User: This site on a short-chain dehydrogenase from an Actinomycetes bacterium mixes charges, greasy side chains and bare backbone, so a nanobody must cover nonpolar surface without stranding polar groups.

The target: MPTLLTFGARNVGRVLARELARDGWNSAGVARMQMTGGSARRGMPTRGPWAAAAFATRALTQSVAAELRERNVHVALVIVDAIIESEKTADWLKGDPAEKSASMEEIARAIAYLHAQSPRAWTHELQLTPALETWVP

The starting nanobody: QVQLVESGGGLVQAGGSLRLSCGASGTIDYIDKMGWYRQASGKQRELVASIWSDGLTTYADSVKGRFTISRDNAKNTVYLQMNSLKPEDTAVYYCKALSSDDMDVYSYWGQGTQVTVSS

In silico complex, binder last:
């Protein structure tokens, strides 16, 4: 039975795990979802070292995916290219259009979709970008 | 550490104009959002205007049409052009900046600059 494992979990990963648990998921098993931000796809001015680390994570995720494919393990990278709405960011986002930030609920819904995918159509890389975010790779 | 330094405050007669500036110094790599807040004596601090690095702006209803926020991303500097000033615009104006990495967010406040509008 495939289950979700996440890498690089910090405050975002903890909040996301809570949202997935509400939907009956667990964080152990054969499926793995790596989370990162838009720095995995673009180098912004003054963010070179950060982007280098994110690109390295993306490369490692590809390598792990290739290694685990033979064991029927779905490994995916989920890129959330936005500020994510949370208790920590709520005051900052007040007054802005909702479509400027990412929703934890929508991210969890996307991960549930990836987890349900047949091996005939595994997604490796998924980018989630709110409608009012202007950067798209 | 990041320091925000406001300038441009002062005393002005009603109907006049002021331009506030706020520059960020220190080891800031990227600032996602900058804004201006104000606090009049005896009142809560309130948002005046904010601007994202991609140019999306938000204004308080009380200043729409009179105030214009802008920013220079290369200099990490935000500006507030205040026109048609009214006595009720009298307050301490604070600069605020939001910076985030992929996993966490950071907020910074300036020390404030006084704006006084006499009738």
């Amino acid at each position: 039975m495939p289950t979700l494992l996440t890498f690089g979990a910090r405050n975002v990963g903890r909040v996301l795990a809570r949202e997935l648990a509400r939907d009956g998921w667990n964080s152990a098993g054969v499926a793995r979802m790596q989370m990162t931000g838009g720095s995995a796809r673009r180098g912004m001015p003054t963010r070179g070292p950060w982007a280098a680390a994110a690109f390295a994570t993306r490369a490692l995720t590809q390598s792990v995916a290739a290694e685990l494919r033979e064991r029927n393990v779905h490994v995916a990278l989920v890129i959330v290219d936005a500020i994510i709405e949370s208790e920590k960011t709520a005051d900052w986002l007040k007054g802005d259009p909702a479509e400027k930030s990412a929703s934890m609920e929508e991210i969890a819904r996307a991960i549930a979709y990836l987890h349900a995918q047949s091996p005939r159509a595994w997604t490796h890389e998924l980018q989630l970008t709110p409608a009012l975010e202007t950067w798209v790779p | 550490q990041v320091q925000l330094v406001e300038s441009g405050g002062g005393l002005v007669q009603a109907g006049g104009s002021l331009r506030l500036s706020c520059g960020a110094s220190g080891t800031i790599d990227y600032i996602d959002k900058m804004g201006w807040y104000r606090q009049a004596s005896g009142k809560q601090r309130e948002l005046v205007a904010s601007i994202w690095s991609d140019g999306l702006t938000t204004y308080a209803d009380s200043v729409k049409g009179r105030f214009t926020i802008s920013r220079d991303n290369a200099k990490n500097t935000v500006y507030l052009q205040m026109n048609s000033l009214k006595p009720e615009d009298t307050a301490v104006y604070y600069c605020k900046a939001l910076s985030s990495d992929d996993m966490d967010v950071y907020s910074y406040w300036g020390q404030g600059t006084q704006v006084t509008v006499s009738s």

Expert: Every structure and binding effect here is computed, not measured. Numbering runs sequentially along each chain, not by an antibody scheme. Substituted residues are the binder's, and the partners they contact are the target's. Each round is compared with the template, the best design so far.

User: Tyr30 in CDR1 rests on Met44 and Arg47. How would Tyr30→Arg change the interaction?

Expert: It likely wouldn't, so the template stays. Arginine leaves Met44 and makes backbone hydrogen bonds to Thr46 and Arg47, perhaps offset by repulsion from Arg47.

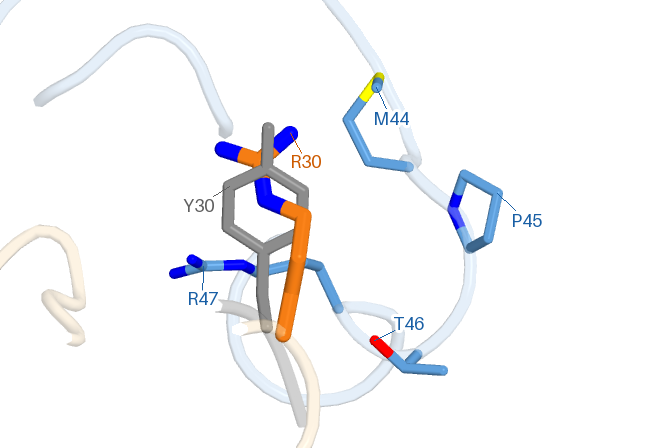
Tyr30→Arg beside Met44, Thr46 and Arg47, with the old side chain gray, the new one orange and target residues blue. In every panel, a dashed line is a polar contact in that particular model; some don't hold up in repeat predictions, and the text doesn't count them.

User: In CDR3, Lys96 lies against Trp92, and Ser100 makes a backbone hydrogen bond to Arg47. What does Lys96→Arg/Ser100→Tyr do to predicted binding?

Expert: Improvement, and both enter the template. Arg96 adds a salt bridge to Asp91, while Tyr100 covers Ala82 and Ile83 and hydrogen-bonds to Ile83's backbone. Either could outweigh the binder's lost Asp104 bridge to target Lys88.

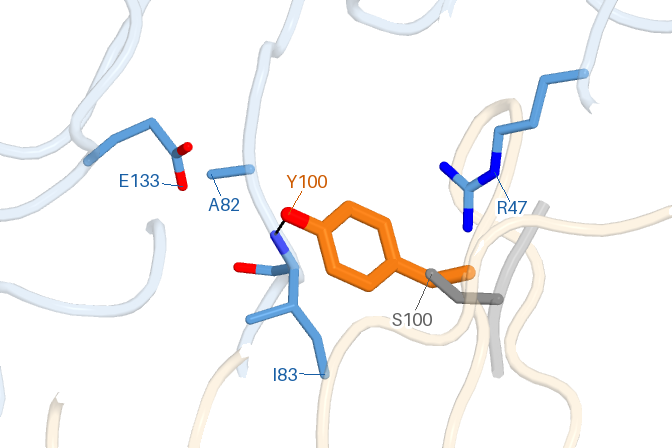
Ser100→Tyr with Arg47, Ala82 and Ile83.

User: Leu56 in CDR2 contacts Pro97 and Lys100. Does Leu56→Arg bind more tightly?

Expert: No, predicted binding is weaker. Arginine only grazes Pro97 and Leu132, and binder Trp52 leaves Ile83. A positive charge probably suits the neighborhood of target Lys100 less than leucine does.

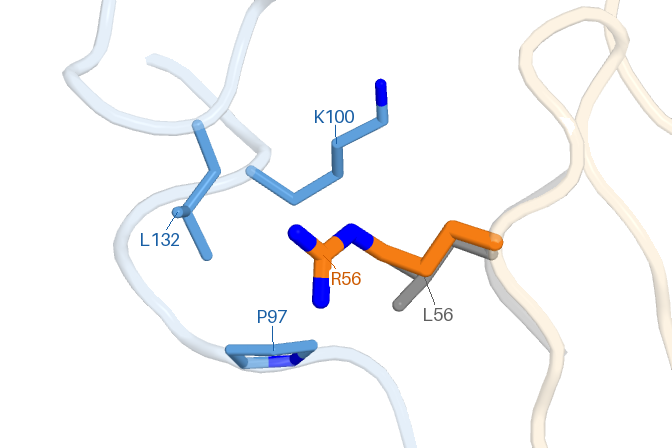
Leu56→Arg near Pro97, Lys100 and Leu132.

User: Asp101 hydrogen-bonds to Ser39 and touches Trp50. Would you expect Asp101→Pro to help?

Expert: Yes, it should, and proline joins the template. It sits against Arg47 and Trp50, and binder Tyr100 gains a bond to Ile84's backbone. The ring may both suit tryptophan's face and stiffen CDR3.

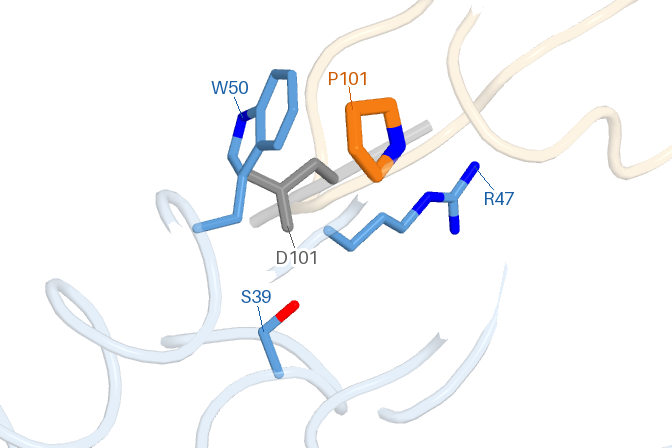
Asp101→Pro with Ser39, Arg47 and Trp50.

User: In CDR2, Ser50 brushes Asp96, while Asp54 forms a salt bridge with Lys100 and touches Thr134. How would Ser50→Gly/Asp54→Tyr affect binding?

Expert: The model says it weakens it, so neither is kept. Glycine makes no steady contact, and tyrosine reaches both of aspartate's partners but trades the salt bridge for a hydrogen bond. The lost charge pairing may be the cost.

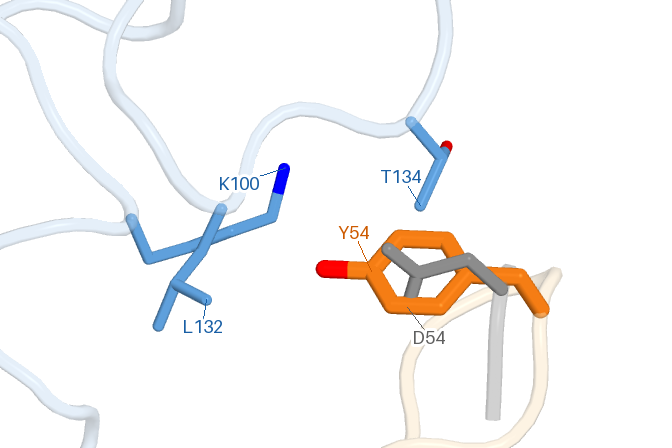
Asp54→Tyr near Lys100 and Thr134.

User: Met103 touches Ala9, Val12, Thr36 and Gly37, and Val105 touches Thr89. What is the prediction for Met103→Phe/Val105→Ile?

Expert: Improvement, so the template takes both. Phe103 keeps Thr36 and Gly37 and shifts onto Val80 and Ile84, while Ile105 adds Lys88. Binder Asp104 and Tyr106 also engage target Trp50. Fuller nonpolar packing is plausible, though the credit can't be divided.

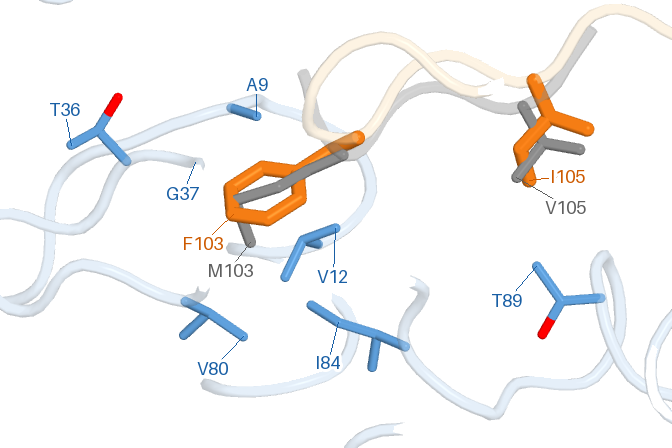
Met103→Phe/Val105→Ile among Thr36, Gly37, Val80, Ile84 and Thr89.

User: Asp29 skims Thr46. Asp102 lies against Gly37 and Trp50 and hydrogen-bonds to Gly38 and Ser39. Is Asp29→Ser/Asp102→Tyr a tighter binder?

Expert: No, it is predicted to be weaker and is dropped. Ser29 stays marginal, and Tyr102 contacts Trp50 and Ala54 without aspartate's hydrogen bonds, whose loss is the likelier cause.

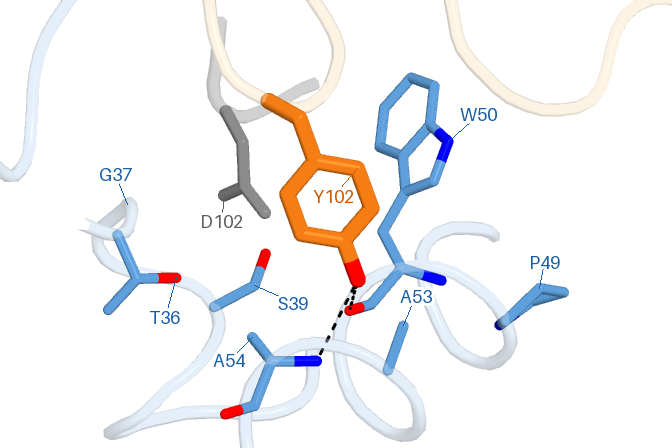
Asp102→Tyr near Gly37, Ser39, Trp50 and Ala54.

User: Ser99 hydrogen-bonds to Arg47. Should Ser99→Glu help engagement?

Expert: No, predicted engagement seems unaffected, and serine stays. Glutamate hardly reaches Arg47 and forms no salt bridge. Opposite charges evidently need the right geometry to pay off.

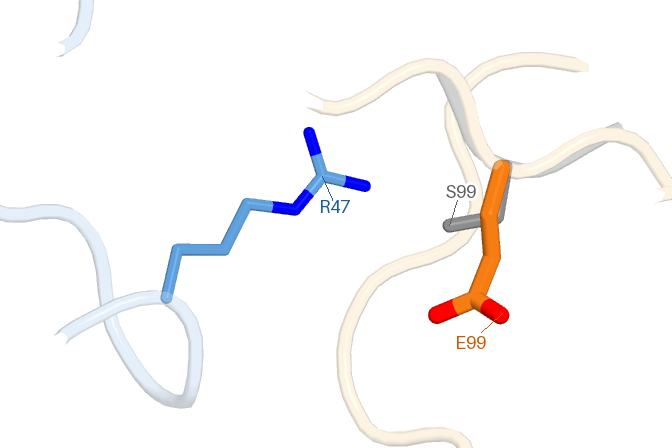
Ser99→Glu beside Arg47.

User: Tyr30 covers Met44 and Arg47, and Phe103 meets Thr36, Gly37, Val80 and Ile84. What would Tyr30→Leu/Phe103→Leu do to the interaction?

Expert: It is expected to weaken it. Leu30 retains only backbone hydrogen bonds, and Leu103 gives up Val80 for Ala9. Since position 30 tolerated arginine earlier, the smaller side chain at 103 is the stronger suspect.

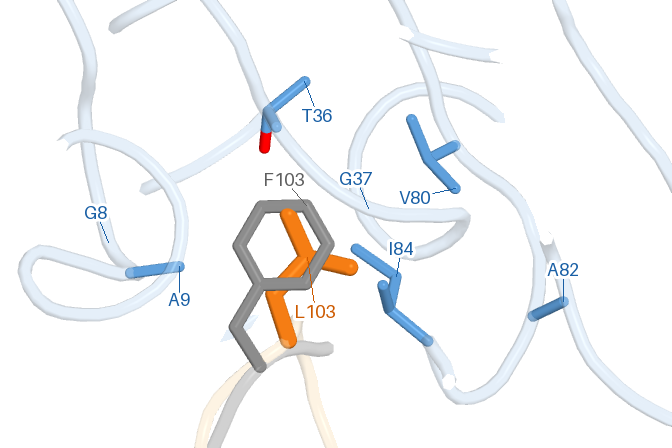
Phe103→Leu among Ala9, Thr36, Gly37, Val80 and Ile84.

User: Asp32 forms a salt bridge with Arg47, and Ile105 leans on Lys88 and Thr89. How does Asp32→Asn/Ile105→Trp come out?

Expert: Decline, by prediction. Asn32 offers Arg47 only a hydrogen bond, and Trp105 swaps Lys88 for Trp92, while binder Trp52 loses Ile83. The missing charge, the added bulk or both could be responsible.

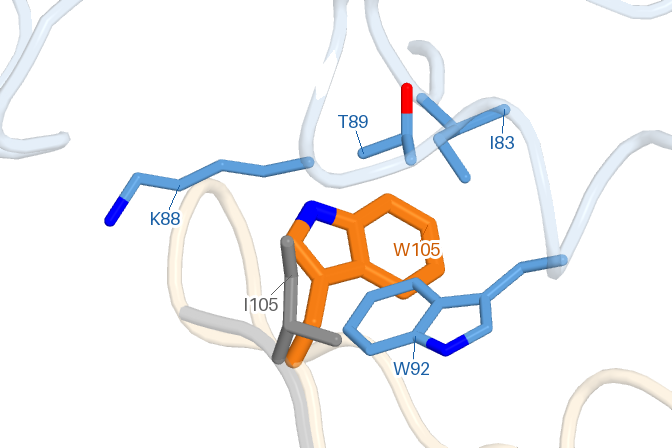
Ile105→Trp with Lys88, Thr89 and Trp92.

User: Lys33 pairs with Asp96, lies along Trp92 and bonds to its backbone. Tyr100 covers Ala82 and Ile83 and bonds to the backbone of Ala82 and Ile84. Does Lys33→Tyr/Tyr100→Trp bind more tightly?

Expert: No, predicted binding is far weaker. The model cannot place this binder reliably, so no new contacts can be described. Removing lysine's charge and tyrosine's hydroxyl together may undo anchors in both loops.

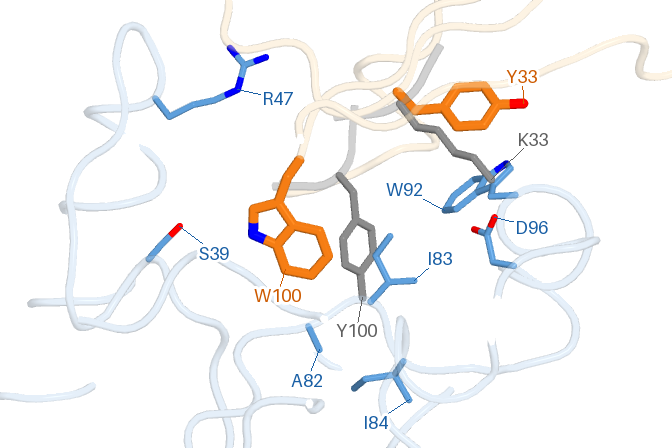
Lys33→Tyr/Tyr100→Trp with Ala82, Ile83, Ile84, Trp92 and Asp96.

User: Arg96 pairs with Asp91 and touches Trp92, and Ile105 contacts Lys88 and Thr89. Would you expect Arg96→Lys/Ile105→Leu to help?

Expert: No, it should make little difference, and the template stands. Lys96 keeps only Trp92, and Leu105 only Lys88. The Asp91 bridge looks dispensable, hinting that Tyr100 supplied much of the gain when it arrived with Arg96.

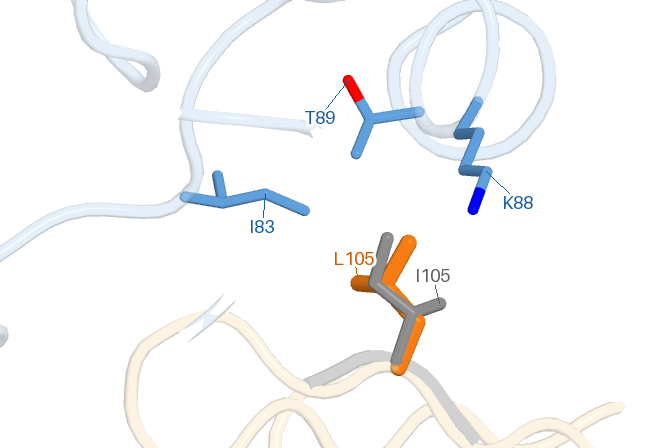
Ile105→Leu near Lys88 and Thr89.

User: Asp54 contacts Lys100 and Thr134, and Pro101 contacts Arg47 and Trp50. How would Asp54→Tyr/Pro101→Ala alter the interaction?

Expert: It should weaken it greatly. Tyr54 abandons Lys100 and rests on Thr134 and Trp135, and binder Trp52 loses Ile83 and Leu93. Ala101 keeps proline's partners, so any cost there may lie in loop flexibility.

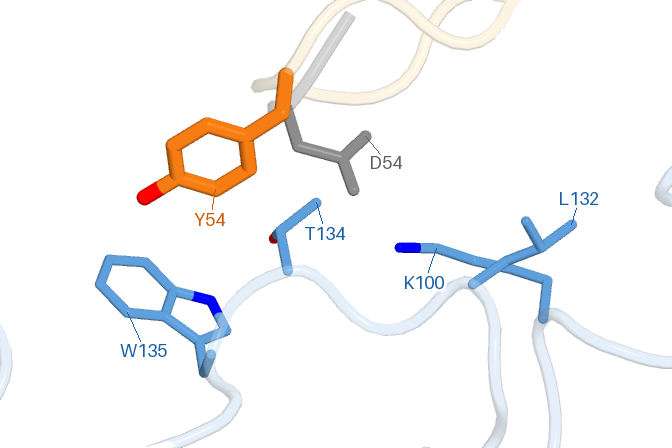
Asp54→Tyr near Lys100, Thr134 and Trp135.

User: Asp102 bonds to the backbone of Gly38 and Ser39 and to Ser39's side chain. What verdict describes the modelled effect of Asp102→Asn?

Expert: Decline. Asparagine keeps only Trp50, which binder Asp104 and Tyr106 now release. The amide is about the same size, so this spot probably needs a carboxylate to accept hydrogen bonds, which also fits the result with tyrosine.

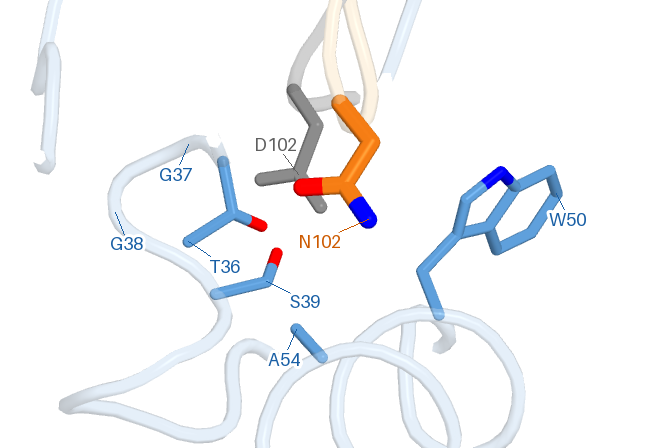
Asp102→Asn beside Gly38, Ser39 and Trp50.

User: Asp104 hydrogen-bonds to Trp50. Does Asp104→Glu tighten binding?

Expert: No, computed binding is essentially unchanged, so aspartate remains. Glutamate lies against Trp50 without the hydrogen bond, suggesting that this bond is replaceable.

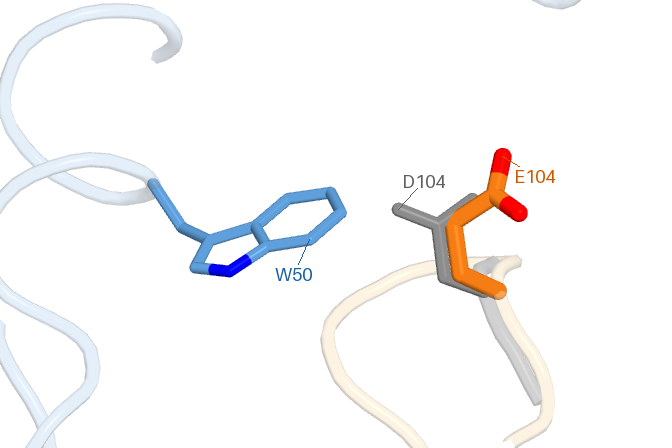
Asp104→Glu beside Trp50.

User: Tyr100 engages Ala82, Ile83 and Ile84, and Tyr106 touches Trp50. Is Tyr100→Arg/Tyr106→His likely to help?

Expert: No, it is predicted to hinder engagement severely. Arg100 still touches Ala82 and Ile83 and gains a salt bridge to Glu133, but the hydrogen bonds to target backbone vanish. His106 makes no stable contact. The new charge pair apparently cannot replace what the tyrosines provide.

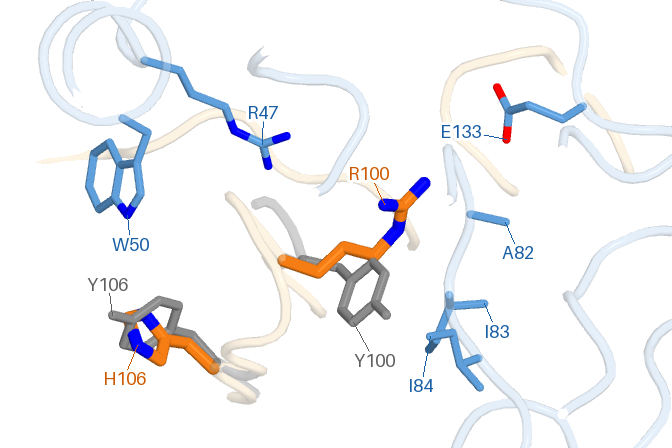
Tyr100→Arg/Tyr106→His with Trp50, Ala82, Ile83, Ile84 and Glu133.

User: Binder Ser50 lightly touches Asp96, and Pro101 sits against Arg47 and Trp50. How would Ser50→Pro/Pro101→Arg change things?

Expert: Predicted binding weakens. Both keep their partners, so their own contacts don't explain it. Binder Thr58 loses Gly95 and Asp96, and Trp52 loses Ile83, so proline may distort CDR2, or arginine may loosen CDR3.

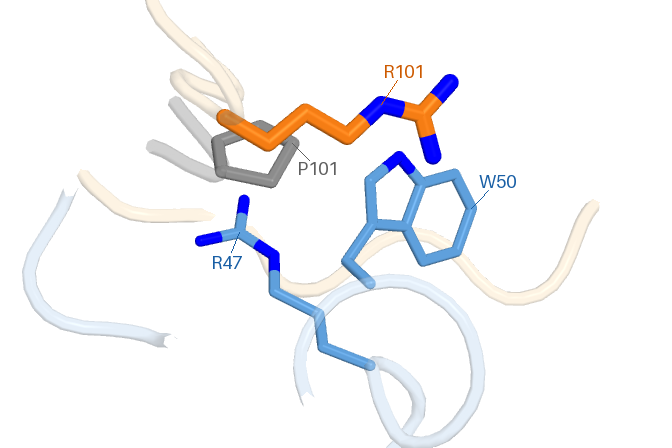
Pro101→Arg with Arg47 and Trp50.

User: Which design is best overall, and what does this target want?

Expert: The best carries Lys96→Arg/Ser100→Tyr/Asp101→Pro/Met103→Phe/Val105→Ile, all in CDR3. It is predicted to bind far better than the start, with a confidently modelled interface.

Its sequence: QVQLVESGGGLVQAGGSLRLSCGASGTIDYIDKMGWYRQASGKQRELVASIWSDGLTTYADSVKGRFTISRDNAKNTVYLQMNSLKPEDTAVYYCRALSYPDFDIYSYWGQGTQVTVSS

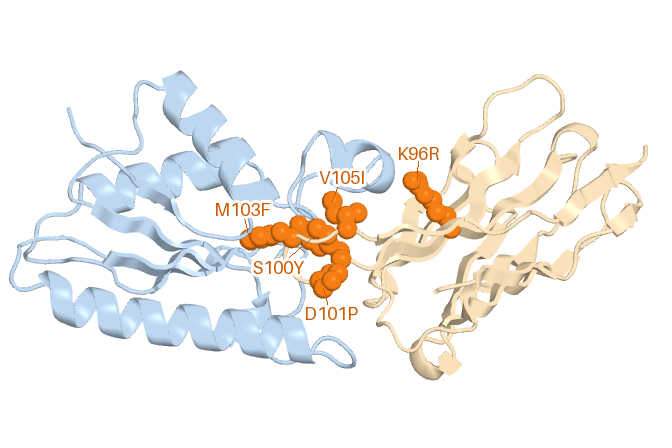
The final complex, with the target pale blue, the binder pale orange and side chains differing from the start as orange spheres.

The predictions favor a CDR3 with tyrosine at 100 to cover Ala82 and Ile83 and bond to nearby backbone, proline at 101 against Trp50, aspartate at 102 for Gly38 and Ser39, and phenylalanine at 103 reaching Val80 and Ile84. A medium aliphatic side chain suits 105.

In the other loops, they favor leucine at 56 and keeping binder Asp32, Lys33 and Asp54 paired with target Arg47, Asp96 and Lys100, though those charges were only changed alongside other substitutions. Binder Trp52, never substituted, loses target Ile83 in several weaker designs. Positions 30, 96, 99 and 104 look more tolerant.

The changes to avoid are neutralizing Asp102, placing arginine at 56, and trading established salt bridges or hydrogen bonds to target backbone for bulk or a new charge.